How does a binder cover a small greasy patch when the rim around it is charged? That is the problem on this mostly helical site of a Bacillaceae transposase/invertase (TIGR01784 family), where isoleucine, valine and leucine lie among lysine, arginine and glutamate. Burying hydrocarbon is favorable, but stripping water from a charge is costly.

The target, possibly one domain of the protein: MMEKIDNLPEGEKEVVLQLPNSYFEKGKQKGIEEGMERGIEKGKQEGIKKRNQEVALKLIAKGIPISEIAEITELSQEEIKKLAVD

The starting minibinder, 70 residues long: MSPAELKRRVRRLLEGRDYDGALRTLEGARPKEGVKALMEVIAAAPDEAGDPYVAVLVRLVESIMRARAQ

The two are predicted to dock like this:
């Protein structure tokens, strides 16, 4: 029946077009995706740390002890001391 | 209340400018959980909203420090 033939070839083409057509391209695509995922996660962590540093500066200006600022911001006391010098 | 629910409630109170209500909610939580929730709300907030939220954080920290000094 022509319906079986049409479904079989088109289904296989559609799957191949959605996935990398060769093993080399599949491996390349997976590597790009993993690299992007790590980059996005690192960017999120750096953004959180930058905001925490900005909060730490405001808490220093309010006279909050460095030990308490470290608990709040999850920054080390050394990192906070560096911010206070600058 | 769960950490996610605490954070969501504090965010809603701050967005509604109910800073006293947000502080009371945070004071009802364990100190580390309250501080963490507020820090996460501050981190997600637009920069122009951040100064009033940090003022609530300062008030919370002062309350915790005062309680520890006793």
């Amino acid at each position: 029946m022509m319906e079986k033939i049409d479904n079989l070839p088109e289904g296989e083409k559609e799957v191949v077009l959605q996935l990398p057509n060769s093993y080399f391209e599949k491996g390349k695509q997976k590597g790009i995706e993993e690299g992007m995922e790590r980059g996005i996660e690192k960017g999120k962590q750096e953004g959180i740390k930058k905001r925490n540093q900005e909060v730490a500066l405001k808490l220093i200006a309010k006279g909050i002890p460095i030990s308490e600022i470290a608990e709040i911001t999850e920054l080390s006391q050394e990192e906070i001391k560096k911010l206070a010098v600058d | 209340m769960s950490p996610a629910e605490l954070k969501r409630r504090v965010r809603r109170l701050l967005e509604g400018r109910d800073y006293d209500g947000a502080l009371r909610t945070l004071e009802g939580a364990r100190p580390k959980e309250g501080v963490k929730a507020l820090m996460e709300v501050i981190a997600a907030a637009p920069d122009e909203a951040g100064d009033p939220y940090v003022a609530v954080l300062v008030r919370l920290v002062e309350s915790i420090m005062r309680a520890r000094a006793q």

Every structure here is computed, and every verdict on binding comes from assessing those modelled interfaces, with nothing measured. Each round alters the parent sequence, meaning the best design so far, and substitutions are always in the binder.

Val58, in helix 4, rests against target Lys62. Does Val58 to Trp help, hurt or make no difference?

Prediction: It hurts. The model finds no reliable placement for the binder, perhaps because the indole ring is too bulky here.

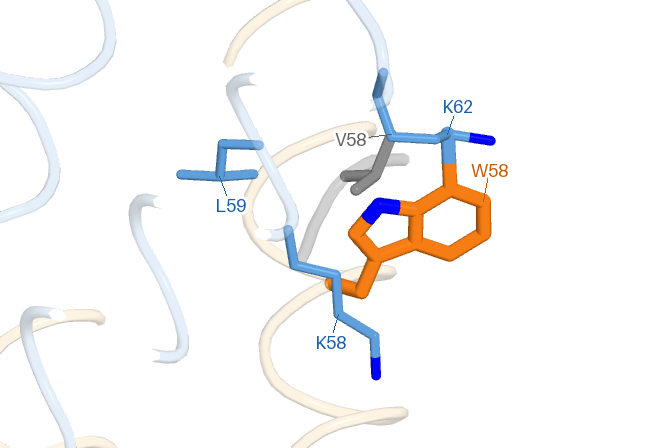
Val58 to Trp, with the old side chain gray, the new one orange, and target Lys58, Leu59 and Lys62 blue. In every panel, a dashed line is a polar contact in that particular model; the text follows the consensus of the predictions, so the two can differ.

Would Val58 to Lys, at that same contact with target Lys62, tighten or loosen the modelled grip?

Prediction: Loosen it. The docking becomes uncertain, plausibly because one positive charge now faces another.

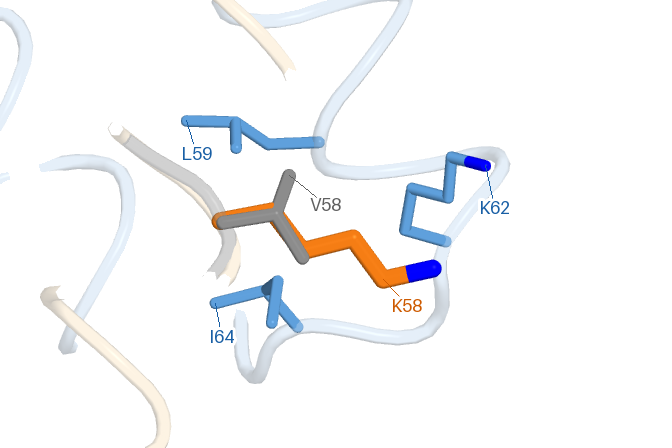
Val58 to Lys, overlaid on the parent's pose beside target Leu59, Lys62 and Ile64.

Arg68, in helix 4, forms salt bridges with target Glu68 and Glu71. What happens to binding with Arg68 to Thr?

Prediction: Expected binding stays about the same, and the parent sequence stands. Threonine makes no lasting contact, suggesting that these bridges contribute little.

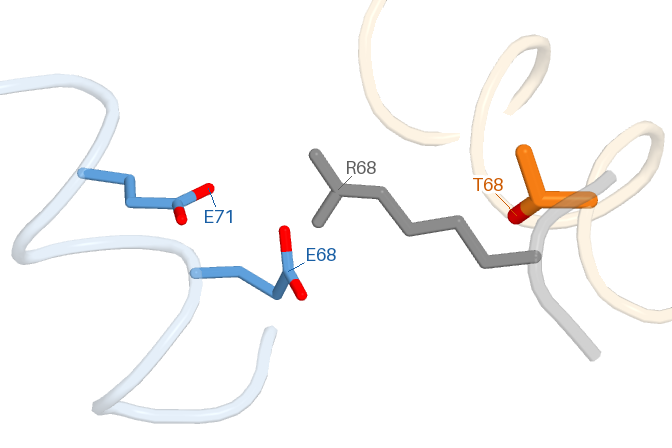
Arg68 to Thr, with target Glu68 and Glu71.

Lys32 in helix 3 grazes target Glu71, and Leu57 in helix 4 grazes target Val55 and Ile72. Are Lys32 to Glu and Leu57 to Glu together helpful, harmful or neutral?

Prediction: Harmful. No convincing complex emerges. Repulsion from target Glu71 or a carboxylate against the greasy patch could each be responsible.

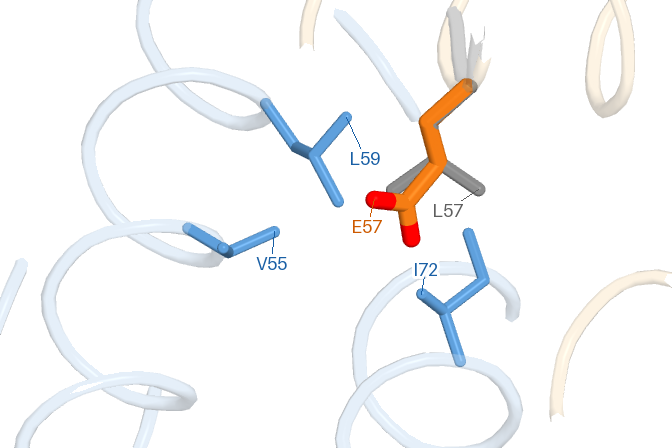
Leu57 to Glu, overlaid on the parent's pose beside target Val55, Leu59 and Ile72.

Met65, in helix 4, lies against target Ile64, Pro65 and Glu68. Would Met65 to Glu strengthen or weaken the computed hold?

Prediction: Probably neither, so methionine stays. The glutamate still touches target Glu68 despite their like charges, which suggests a forgiving position.

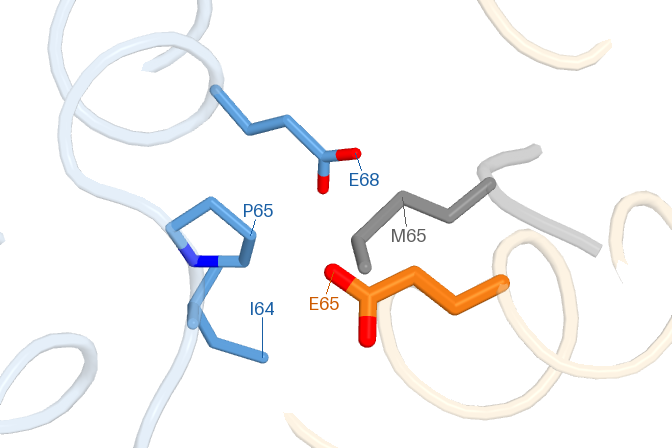
Met65 to Glu, with target Ile64, Pro65 and Glu68.

In helix 4, Gly50 has no consistent partner, while Leu57 brushes target Val55 and Ile72. What follows from Gly50 to Val plus Leu57 to Val?

Prediction: Modelled binding increases, and both enter the parent sequence. Val50 meets target Arg51, and Val57 settles against target Val55. Binder Lys32 now pairs with target Glu71 and binder Val61 reaches target Leu59, though binder Asp51 loses its bridge to target Lys58. Better nonpolar packing is the likely cause, but neither substitution can be credited alone.

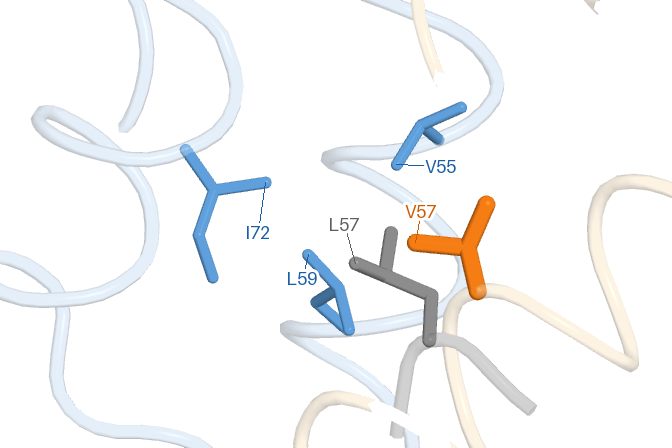
Leu57 to Val, with target Val55, Leu59 and Ile72.

Met39, in helix 3, nestles among target Asn52, Val55 and Ile72. Does Met39 to Glu help, hurt or change nothing?

Prediction: It hurts. The binder has no dependable pose, probably because a charge is costly in this largely nonpolar spot.

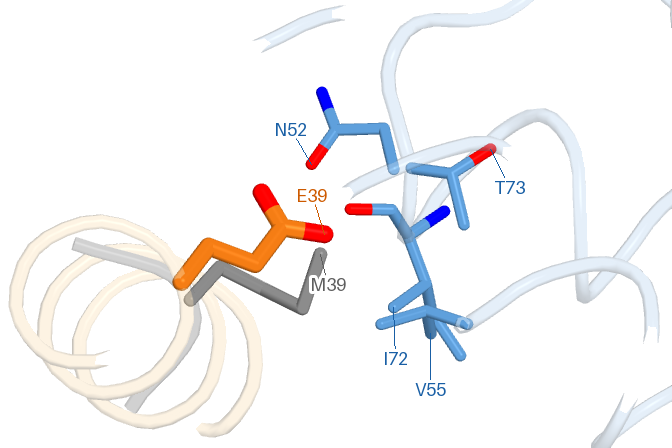
Met39 to Glu, with target Asn52, Val55, Ile72 and Thr73.

With Met39 in that same niche and Val58 against target Lys62, would Met39 to Lys plus Val58 to Trp tighten or loosen the modelled grip?

Prediction: Loosen it greatly. The placement is unresolved. Tryptophan was already unfavorable alone, and burying a lysine may add to the damage.

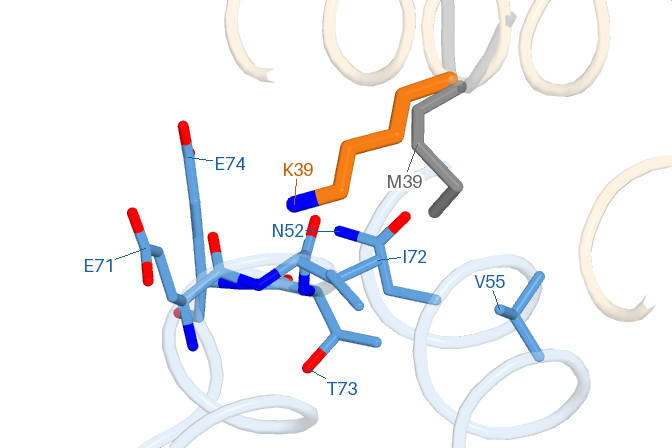
Met39 to Lys, overlaid on the parent's pose near target Asn52, Val55, Ile72 and Thr73.

In helix 4, Val54 touches target Val55 and Lys58, and Val58 touches target Lys62. What happens with Val54 to Arg plus Val58 to Glu?

Prediction: Computed binding drops sharply, leaving no trustworthy pose. The valines may suit the hydrocarbon stems of the target's lysines better than charged groups do, though the two effects cannot be separated.

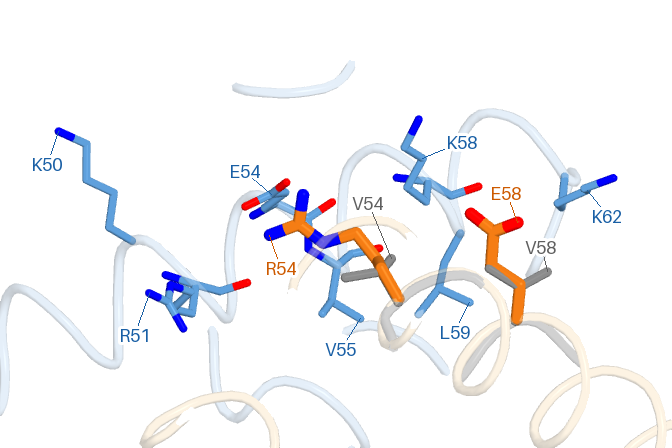
Val54 to Arg and Val58 to Glu, overlaid on the parent's pose near target Val55, Lys58 and Lys62.

Glu62, in helix 4, only skims target Lys62. Is Glu62 to Arg helpful, harmful or neutral?

Prediction: Very helpful, and it is carried forward. Arg62 hydrogen-bonds to the backbone of target Lys62. Nearby contacts shift: binder Asp51 regains its bridge to target Lys58 and binder Val57 reaches target Leu59, while binder Lys32 loses its bridge. Arginine's reach and ability to donate hydrogen bonds apparently outweigh having a positive neighbor.

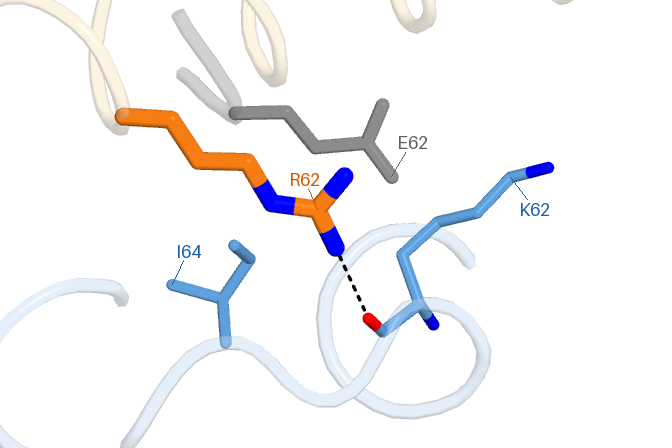
Glu62 to Arg, with target Lys62 and Ile64.

Val57 now sits against target Leu59, while binder Arg68 lightly touches target Glu68 and Glu71. Would Val57 to Phe plus Arg68 to Tyr strengthen or weaken the computed hold?

Prediction: Weaken it severely. No clear docking survives. Since position 68 tolerated threonine, crowding by phenylalanine is the likelier cause, although it is not tested alone.

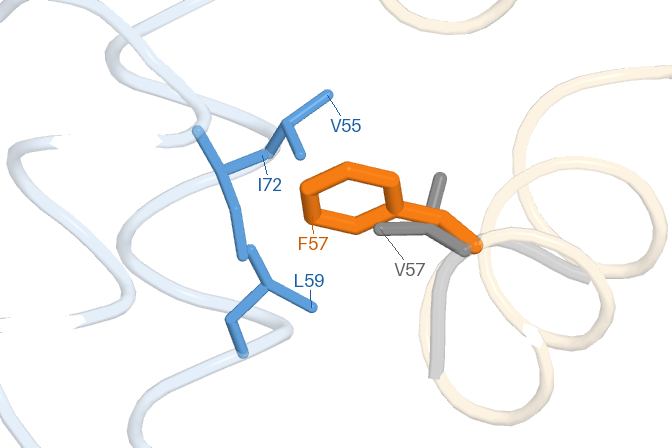
Val57 to Phe, overlaid on the parent's pose beside target Val55, Leu59 and Ile72.

Val35, in helix 3, contacts target Ile72, and Val58 contacts target Lys62. What do Val35 to Ala and Val58 to Ile together do to binding?

Prediction: Expected binding holds roughly steady, and neither is kept. Ala35 still meets target Ile72 and Ile58 adds target Leu59, but binder Arg62 loses its hydrogen bond. Gains and losses may cancel.

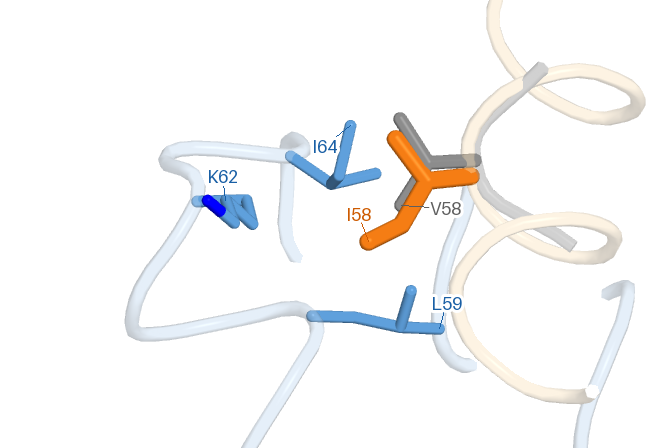
Val58 to Ile, with target Leu59, Lys62 and Ile64.

Asp51, in helix 4, forms a salt bridge with target Lys58. Does Asp51 to Glu help, hurt or make no difference?

Prediction: It hurts. The bridge persists, so the contacts do not explain the decline.

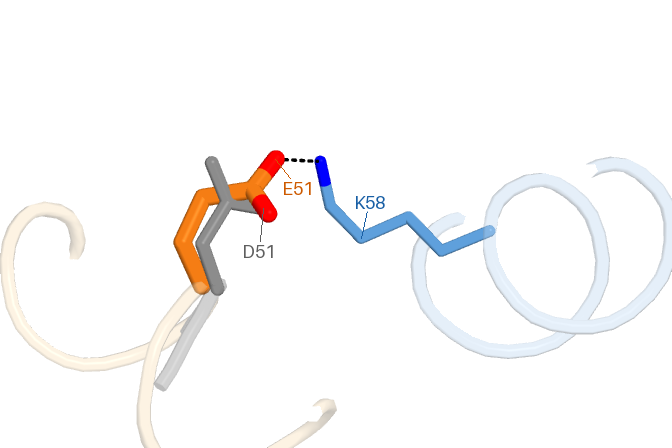
Asp51 to Glu, with target Lys58.

Ala43, in helix 3, leans on target Ile48. Would Ala43 to Gln tighten or loosen the modelled grip?

Prediction: Tighten it, and Gln43 joins the parent sequence. It keeps that contact and adds a hydrogen bond to target Asn52, the probable source of the gain.

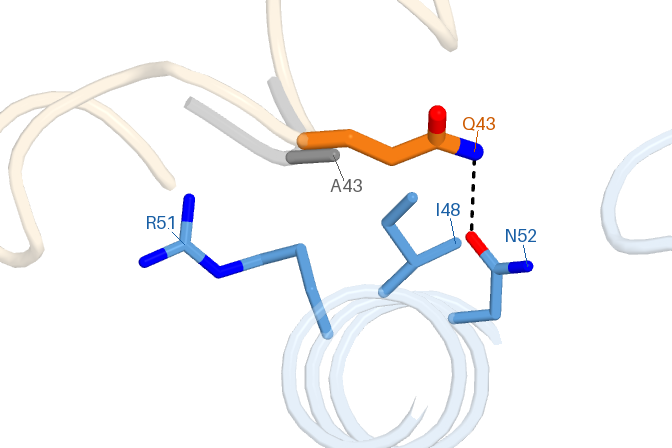
Ala43 to Gln, with target Ile48, Arg51 and Asn52.

Met65 now touches target Pro65 and Glu68. What happens to binding with Met65 to Lys?

Prediction: Computed binding hardly moves, so methionine remains. Lys65 forms a salt bridge with target Glu68, while binder Arg62 loses its hydrogen bond. With either charge tolerated, this position seems to matter little.

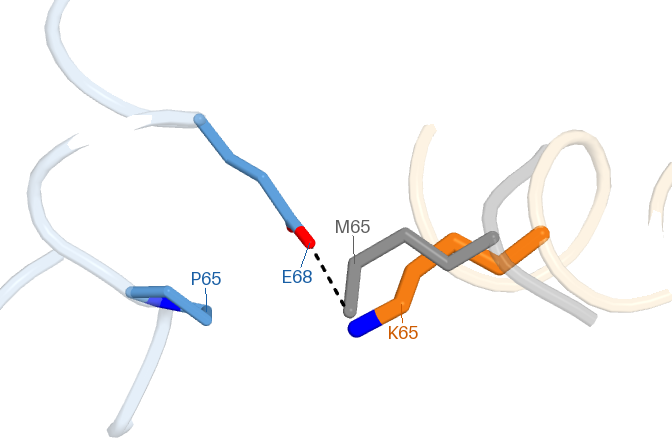
Met65 to Lys, with target Pro65 and Glu68.

Ala45, in a loop, hydrogen-bonds through its backbone to target Arg51, and Val54 rests on target Val55 and Lys58. Are Ala45 to Gln and Val54 to Lys jointly helpful, harmful or neutral?

Prediction: Very harmful. The model cannot settle on a complex. Lys54 may sacrifice packing and repel target Lys58, but Gln45 could also contribute.

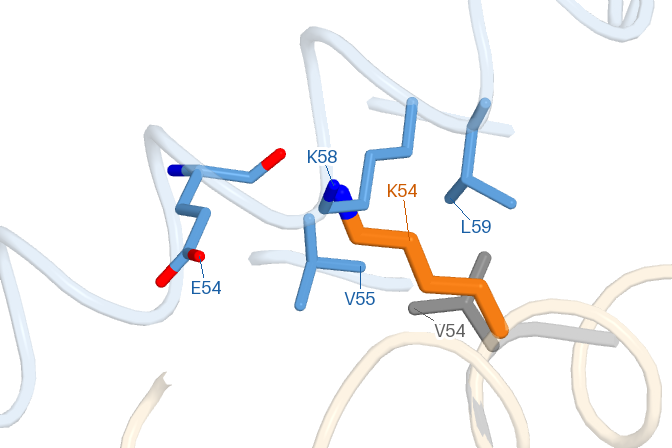
Val54 to Lys, overlaid on the parent's pose beside target Glu54, Val55, Lys58 and Leu59.

Met39 now spans target Val55, Ile72 and Thr73. Would Met39 to Ile strengthen or weaken the computed hold?

Prediction: Weaken it greatly. Isoleucine reaches only target Ile72, suggesting that this spot needs methionine's length and flexibility as well as its nonpolar character.

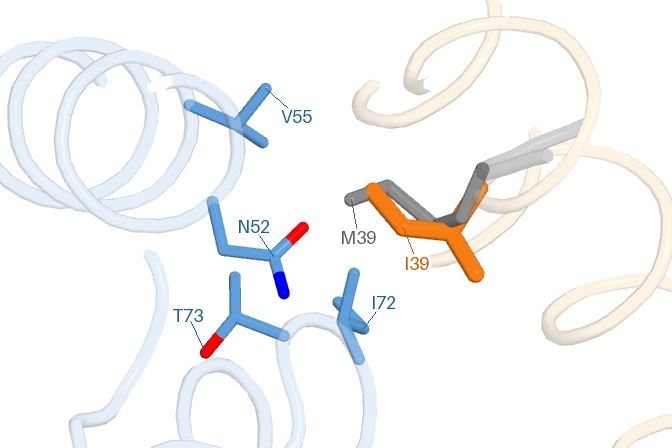
Met39 to Ile, with target Asn52, Val55, Ile72 and Thr73.

The best design carries Gly50 to Val, Leu57 to Val, Glu62 to Arg and Ala43 to Gln. It is predicted to bind far better than the start, with a confidently modelled interface.

Its sequence: MSPAELKRRVRRLLEGRDYDGALRTLEGARPKEGVKALMEVIQAAPDEAVDPYVAVVVRLVRSIMRARAQ

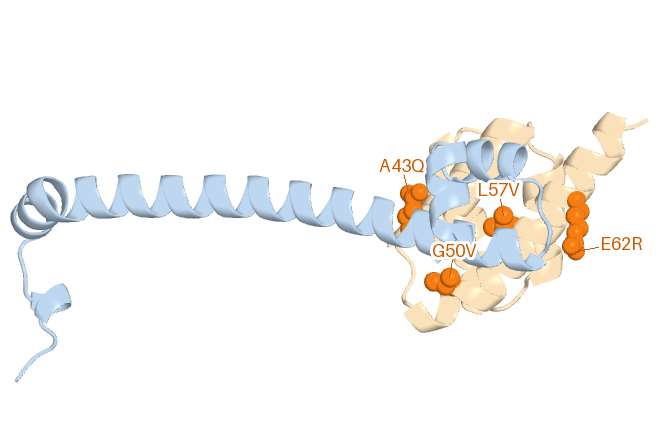
The final complex, with the target pale blue, the binder pale orange, and side chains that differ from the start as orange spheres.

The predictions favor a closely fitted nonpolar center. Long, flexible Met39 covers target Val55, Ile72 and Thr73, with binder Val35 and Val61 also meeting target Ile72. Compact valines at binder positions 50, 54, 57 and 58 lie along target Arg51, Val55, Lys58, Leu59 and Lys62.

Around that center, they favor polar groups with suitable reach: Gln43 to target Asn52, Arg62 to the backbone of target Lys62, and aspartate over glutamate at position 51, facing target Lys58. Binder Asp47 and the backbones of Ile42 and Ala45 hold target Arg51, though their contribution is never isolated. Salt bridges from binder positions 65 and 68 appear to offer little.

The changes to avoid are a charge or a shorter, branched side chain at binder position 39, and tryptophan or lysine at 58. On the weaker evidence of paired substitutions, the predictions also disfavor positive charge at 54, glutamate at 57 or 58, and an aromatic ring at 57.